Substitutions in a nanobody against a DUF2267 domain-containing protein

The target was a DUF2267 domain-containing protein from Alphaproteobacteria, possibly a single domain of it. No binding was measured, and every structure and outcome described here came from computer prediction.

Target sequence: MRQDSRMQELIDRIVTASGLSPEKAEKGLGIMLNLIQTQGNQNKVQELFDKLPGAAELARAQGGDGAGKGGGGLLGMLAGGMMGGPLAAISKLSAAGLSMDQIKALGTTTLDYAKEKAGAPLVKEVAGSIPGLSGYV

Starting nanobody: QVQLQESGGGLVEAGGSLRLSCLGSGLVSSLMYMGWFRQAPGKEREFVASINLKSGSTNYADSVKGRFTISRDNAKNTVYLQMSSLKPEDTAVYYCAGLKPDLSLVWGQGTQVTVSS

This is the structural model for those sequences.
């Protein structure tokens, strides 16, 4: 199975900013995108992800447990491992081996990239409604 | 510095109720979130519930929605987990956690909950 490279530019920026390995940067990005997908306003999240090709796939990979088994709905898929909001997301990032400084670099880099691709107003609207991310927009 | 201490665990029959408490000490007013995780033998620690300490907004794992309620008493620096309709699969060590503004996590020592059938 080939990895989708549409997010490679962002992964590369995260590696540069954080010092993470490419593998950890991709995993951390997926966890953060899943947080945004599950905790943000759904209409605005959809609009944001339309401007970030590959983001929904990375988010789903980190939340993609058995929500699809037995014909589960979209909410089940989106609610995977990130239903607990920022507390759960930070716990998962820390368990993946990211330090606090690396988590901050991941967050800053991801939101700056999103602003570049989708415009600051949309990103502020989505991330501003998610505690723990609102200070980065 | 923040320390967290859980209490209220114990043995309860299926269908019963327990209330867990998590007492914070130190700079507890700086925490953004507090919440609960649990770990059953041989399983990974899983998220149970959280509360935003400023807004009061809550999140729950699907497996506990409708049965567990997280609440807070800011005057006592305490967060509670009211557990009802307990099932044997709720048996686990329950850990309190807090999220600091610097994004670091604080963990308690855990309290055992055992639900007998």
């Amino acid at each position: 199975m080939r990895q989708d490279s549409r997010m490679q530019e962002l992964i590369d920026r995260i590696v540069t900013a954080s010092g993470l390995s490419p593998e950890k940067a991709e995993k951390g990005l997926g966890i953060m995108l899943n947080l945004i997908q599950t905790q943000g306003n759904q209409n605005k999240v959809q609009e944001l992800f339309d401007k970030l090709p590959g983001a929904a796939e990375l988010a789903r990979a980190q939340g993609g447990d058995g929500a699809g088994k037995g014909g589960g709905g979209l909410l089940g898929m989106l609610a995977g491992g990130m239903m607990g909001g920022p507390l759960a997301a930070i716990s998962k990032l820390s368990a993946a081996g990211l330090s606090m400084d690396q988590i901050k670099a991941l967050g800053t880099t991801t939101l700056d990239y999103a602003k570049e691709k989708a415009g600051a107003p949309l990103v502020k609207e989505v991330a501003g409604s998610i505690p723990g991310l609102s200070g980065y927009v | 510095q923040v320390q967290l201490q859980e209490s209220g665990g114990g043995l309860v029959e299926a269908g019963g109720s327990l209330r867990l408490s998590c007492l914070g000490s130190g700079l507890v007013s700086s925490l953004m979130y507090m919440g609960w995780f649990r770990q059953a033998p041989g399983k990974e620690r899983e998220f149970v519930a959280s509360i935003n300490l400023k807004s009061g907004s809550t999140n729950y794992a699907d497996s506990v929605k409708g049965r567990f309620t997280i609440s807070r008493d800011n005057a006592k620096n305490t967060v509670y987990l009211q557990m009802s309709s307990l099932k044997p699969e709720d048996t686990a060590v329950y850990y309190c956690a807090g999220l600091k503004p610097d994004l670091s996590l604080v963990w308690g020592q855990g309290t055992q909950v055992t639900v007998s059938s």

Residues are numbered sequentially along each chain, not by an antibody convention.

The starting design sat against the target's helical stretch from P86 to S91 and its neighbouring loops. From the binder's CDR3, L99 lay against target P86, L87 and I90, L103 against I90, and L105 against I90 and S91. Framework residue F37 met target L87 and S91, while F47 covered G84 and A88. In CDR2, S50 touched target L87 and hydrogen-bonded to the backbone of G84, which N59 also contacted. Y33 in CDR1 bridged target P86 and P131.

Step 1. L99Q was predicted to render the binder less potent at binding the target. The CDR3 leucine had nestled against target P86, L87 and I90, whereas the glutamine variant could not be placed reliably. These three nonpolar side chains probably offered a polar amide nothing to replace its hydrogen bonds with water. L99 stayed.

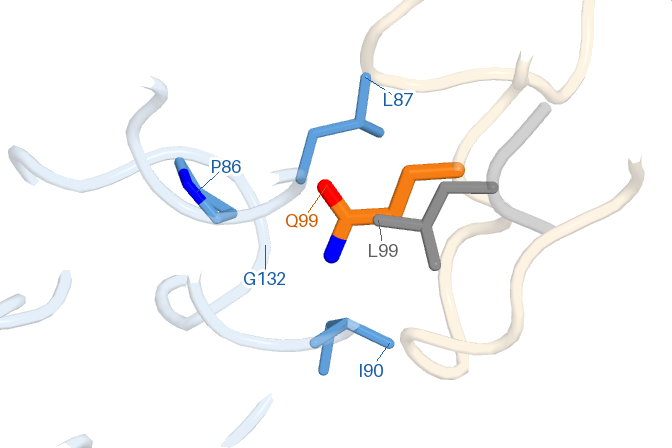
L99Q beside target P86, L87, I90 and G132, with the old side chain gray, the new one orange and the target's residues blue. Here and below, any dashes link polar atoms that lie close in one sampled model; some don't hold up in repeat predictions, and the text doesn't count them.

Step 2. N52Q, when placed in the best design so far, favorably shifted predicted binding. This CDR2 position only grazed target P131, both before and after, so the contacts did not account for the gain. Glutamine keeps the amide and adds one methylene, and the extra reach may have helped. Q52 was carried forward.

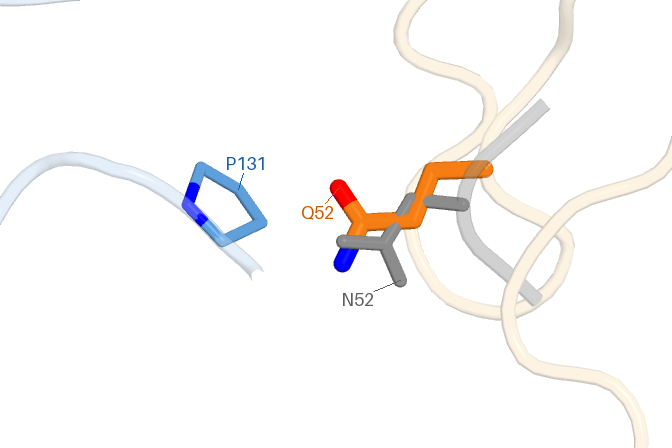
N52Q near target P131.

Step 3. The S104R variant was expected to show weaker binding than the best design so far. Serine at this CDR3 position had made only glancing contact with target M100, and arginine did no more. The substitution added bulk and positive charge without finding a partner, though the contacts revealed no specific penalty. It was dropped.

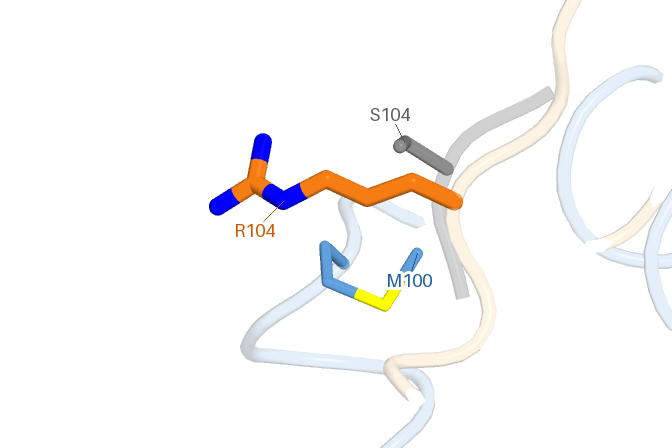
Binder S104R near target M100.

Step 4. Variant S104K, modelled against the target, gave a loss in affinity. Lysine also just brushed target M100. With two long, basic side chains faring alike, repulsion from the target's own K104, on the same face, was a possible cause, although no such contact appeared. The binder kept S104.

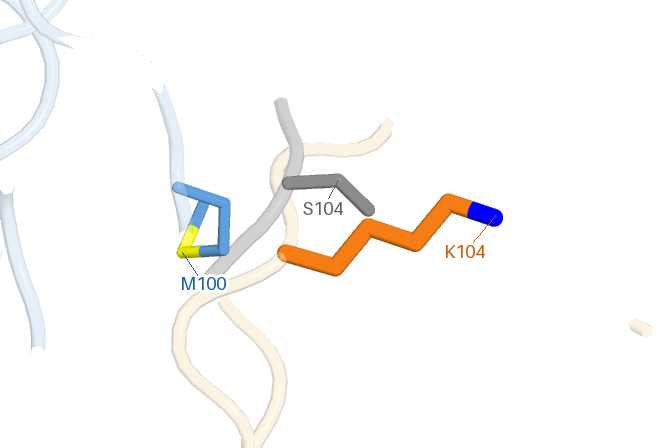
Binder S104K near target M100.

Step 5. D102L rendered the binder less potent in the prediction. The CDR3 aspartate had lightly touched target M100 and K104, and with leucine the complex had no dependable arrangement. Even a loosely placed negative charge can attract a nearby lysine, so the substitution may have removed a useful electrostatic pull. D102 was retained.

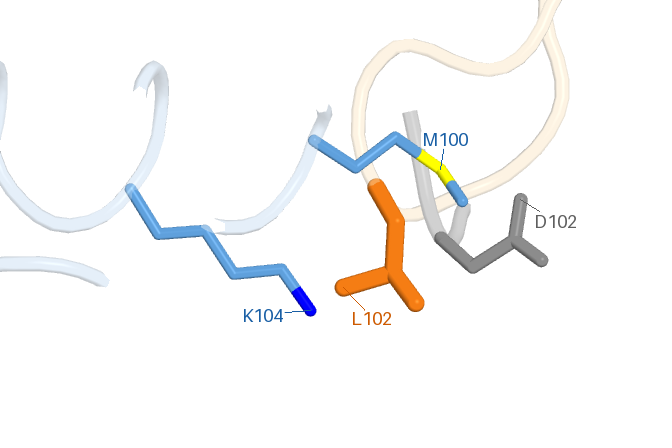
D102L laid onto the earlier design's pose, beside target M100 and K104.

Step 6. Placing P101Y in the best design so far moved computed binding in a favorable direction. Neither proline nor tyrosine at this CDR3 position held a consistent contact with the target, and binder L103 lost its packing against target I90. The contacts therefore left the gain unexplained. Proline restricts the backbone, so replacing it may have let the loop settle differently. Y101 joined Q52 in the design.

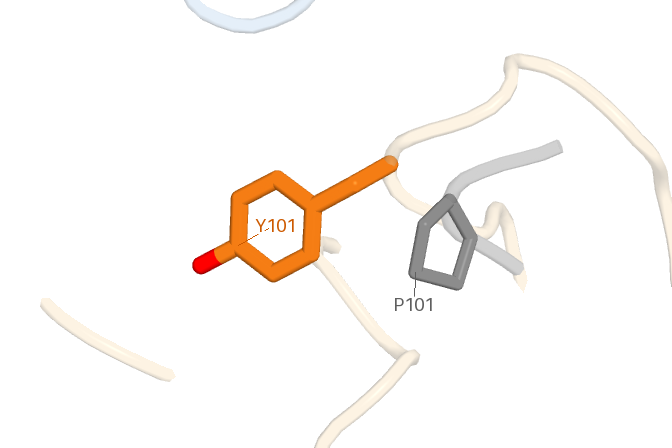
P101Y, with no target residue close enough to be drawn.

Step 7. The G35H variant was predicted to bind far more weakly than the best design so far. The CDR1 glycine had been just within reach of target L87, and the histidine variant found no convincing position on the target. Having no side chain, glycine presumably left room for L87 among binder F37, S50 and L99, a space that a ring would crowd. G35 was kept.

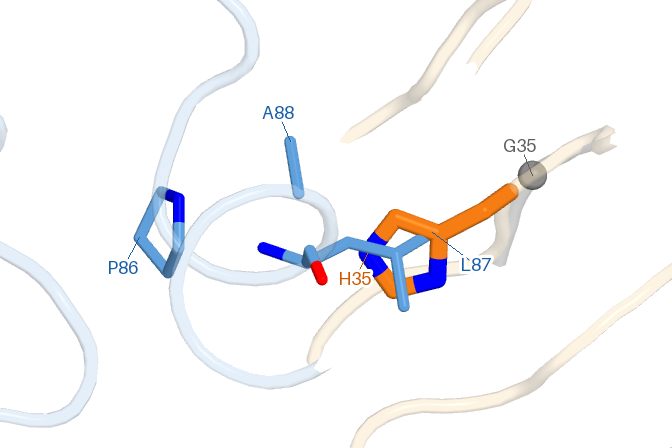
G35H laid onto the earlier design's pose, beside target P86, L87 and A88.

Step 8. Variant L105Y, assessed against the target, showed a large computed loss in affinity. The CDR3 leucine had rested on target I90, but with tyrosine the binding arrangement became uncertain. A longer, rigid ring with a polar tip probably fitted this helix surface less well than a branched aliphatic side chain. The substitution was discarded.

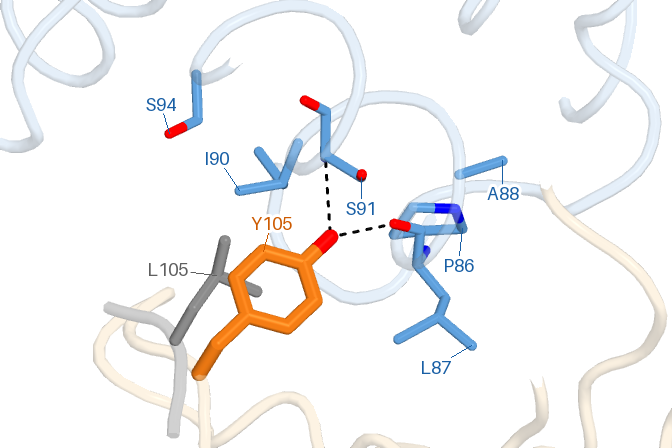
L105Y beside target P86, L87, A88, I90, S91 and S94.

Step 9. N59D made the binder more potent at binding the target, according to the model. The CDR2 asparagine had lain against target M83 and G84. Aspartate kept the G84 contact, gave up M83 and formed a hydrogen bond to target Q39. A carboxylate is a strong acceptor for a glutamine's amide hydrogens, so this bond plausibly outweighed the lost packing. D59 was carried forward with Q52 and Y101.

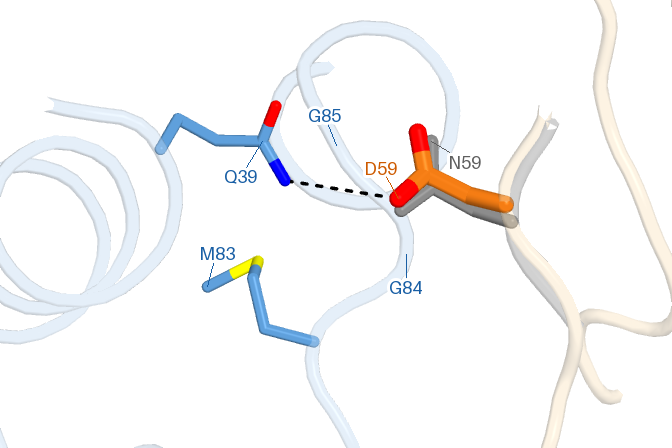
N59D beside target Q39, M83, G84 and G85.

Step 10. S104A, when introduced into the best design so far, left predicted binding about where it was. Alanine skimmed target M100 as serine had, while binder L103 lost a contact it had by then made with target Y136. Together with the arginine and lysine results, this suggested that the hydroxyl was dispensable and that small, neutral side chains suited the position. With nothing gained, S104 remained.

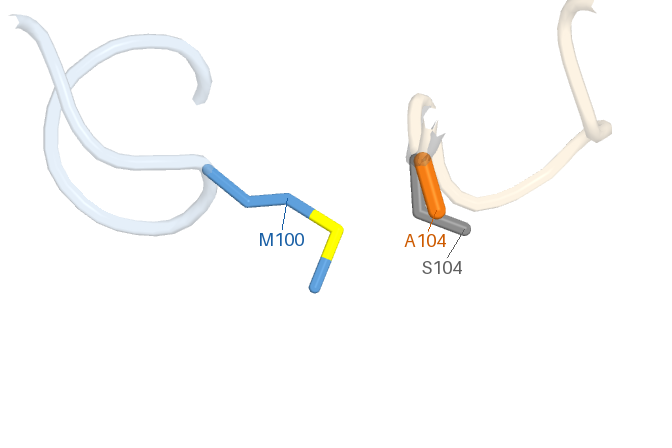
Binder S104A near target M100.

Step 11. The Y33W variant was expected to bind more weakly than the best design so far. Tyrosine and tryptophan at this CDR1 position both packed against target P86 and P131, so the contacts alone did not separate them. Aromatic rings generally pair well with proline, but the broader indole may have fitted less comfortably. Y33 stayed.

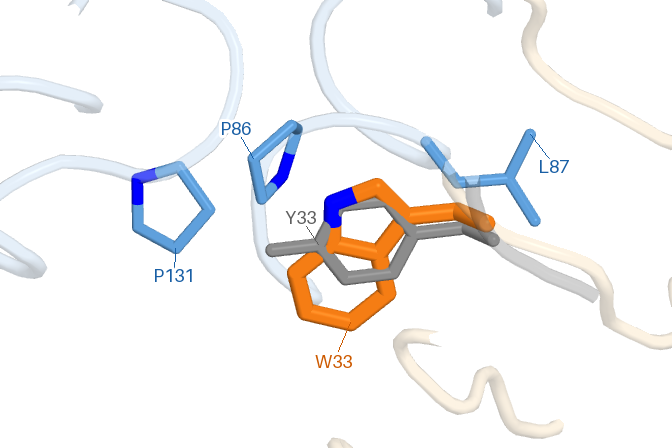
Y33W beside target P86, L87 and P131.

Step 12. Variant Y33D, modelled with the target, suffered a large loss in affinity. Where tyrosine had spanned target P86 and P131, aspartate left the binder without a trustworthy placement. It likely both removed the ring's packing and set a charge against nonpolar surface. The milder predicted loss with tryptophan was consistent with a need for an aromatic face, ideally of tyrosine's size. Y33 was again retained.

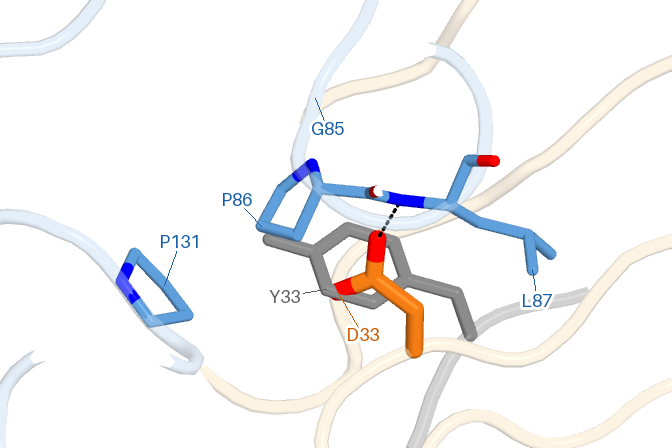
Y33D beside target G85, P86, L87 and P131.

Step 13. L103I was predicted to render the binder neither more nor less potent. In CDR3, leucine had leaned on target Y136, whereas isoleucine met target M100, I103 and K104. The two isomers apparently traded one patch for another of similar worth, showing that touching more residues need not improve a design. The binder kept L103.

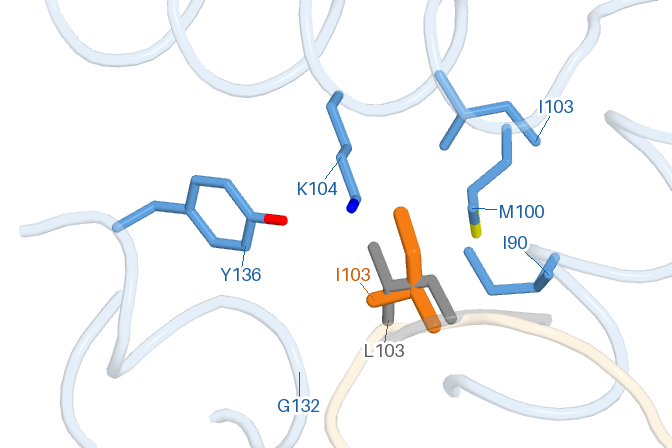
Binder L103I beside target I90, M100, I103, K104, G132 and Y136.

Step 14. L99K, when placed in the best design so far, shifted computed binding sharply for the worse. Leucine's contacts with target P86, L87 and I90 gave way to a complex that could not be modelled with confidence. As with glutamine, a polar group probably suited this greasy patch poorly, and burying a full charge would be costlier still. L99 was preserved.

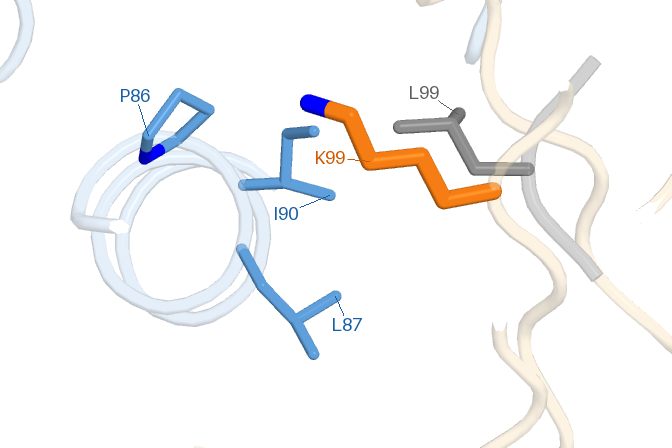
L99K beside target P86, L87 and I90.

Step 15. The Q52F variant was predicted to show stronger binding than the best design so far. Glutamine had by now come to rest on target P131, and phenylalanine covered both P131 and G132. Binder Y33 gained a hydrogen bond to the backbone of target P131, the backbone of binder Y101 gained one to target Y136, and binder M32 lost its contact with P131. The flat ring probably suited the proline and the exposed glycine backbone, continuing a trend toward longer reach at this CDR2 position. F52 was adopted.

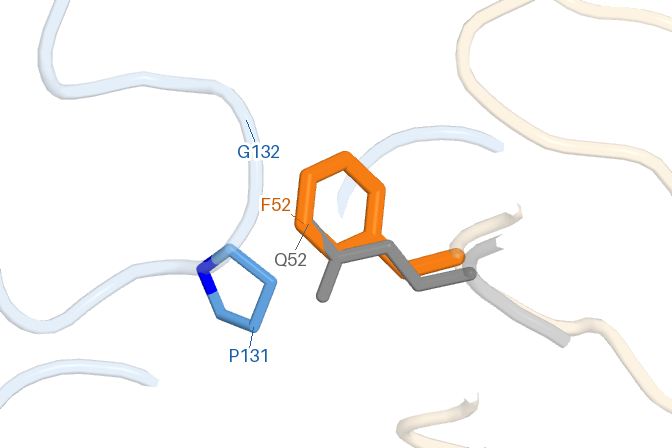
Q52F beside target P131 and G132.

The best design overall carried N52F (by way of glutamine), N59D and P101Y. It was predicted to bind far better than the starting nanobody, with a confidently modelled interface.

Final nanobody: QVQLQESGGGLVEAGGSLRLSCLGSGLVSSLMYMGWFRQAPGKEREFVASIFLKSGSTDYADSVKGRFTISRDNAKNTVYLQMSSLKPEDTAVYYCAGLKYDLSLVWGQGTQVTVSS

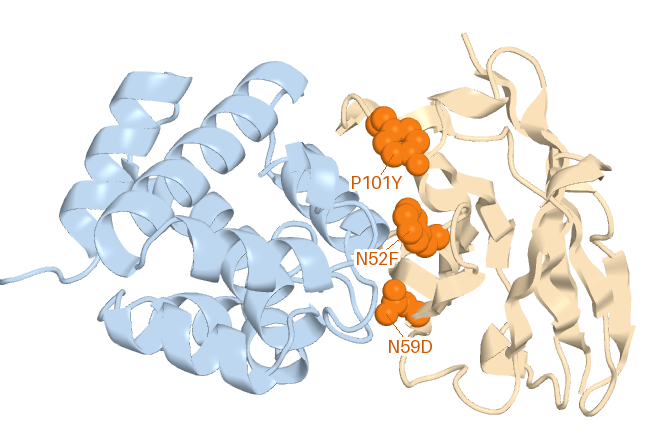
The whole final complex, with the target pale blue, the binder pale orange and the side chains that differ from the start as orange spheres.

For this target, the predictions favored a nonpolar core around its P86, L87 and I90. That meant leucine at binder positions 99 and 105 and the room left by G35, supported by the unchanged F37, F47, S50 and A97. The target's P131 and G132 were best met by aromatic rings, with tyrosine at binder position 33 and phenylalanine at 52. At the edges, the predictions preferred D59 as a partner for target Q39, D102 near target K104, and tyrosine over proline at binder position 101. Binder position 103 accepted leucine or isoleucine, and 104 serine or alanine. The changes to avoid, on these predictions, were polar or charged side chains at 99, added bulk at 35 or 105, tryptophan or aspartate at 33, leucine at 102, and long basic side chains at 104.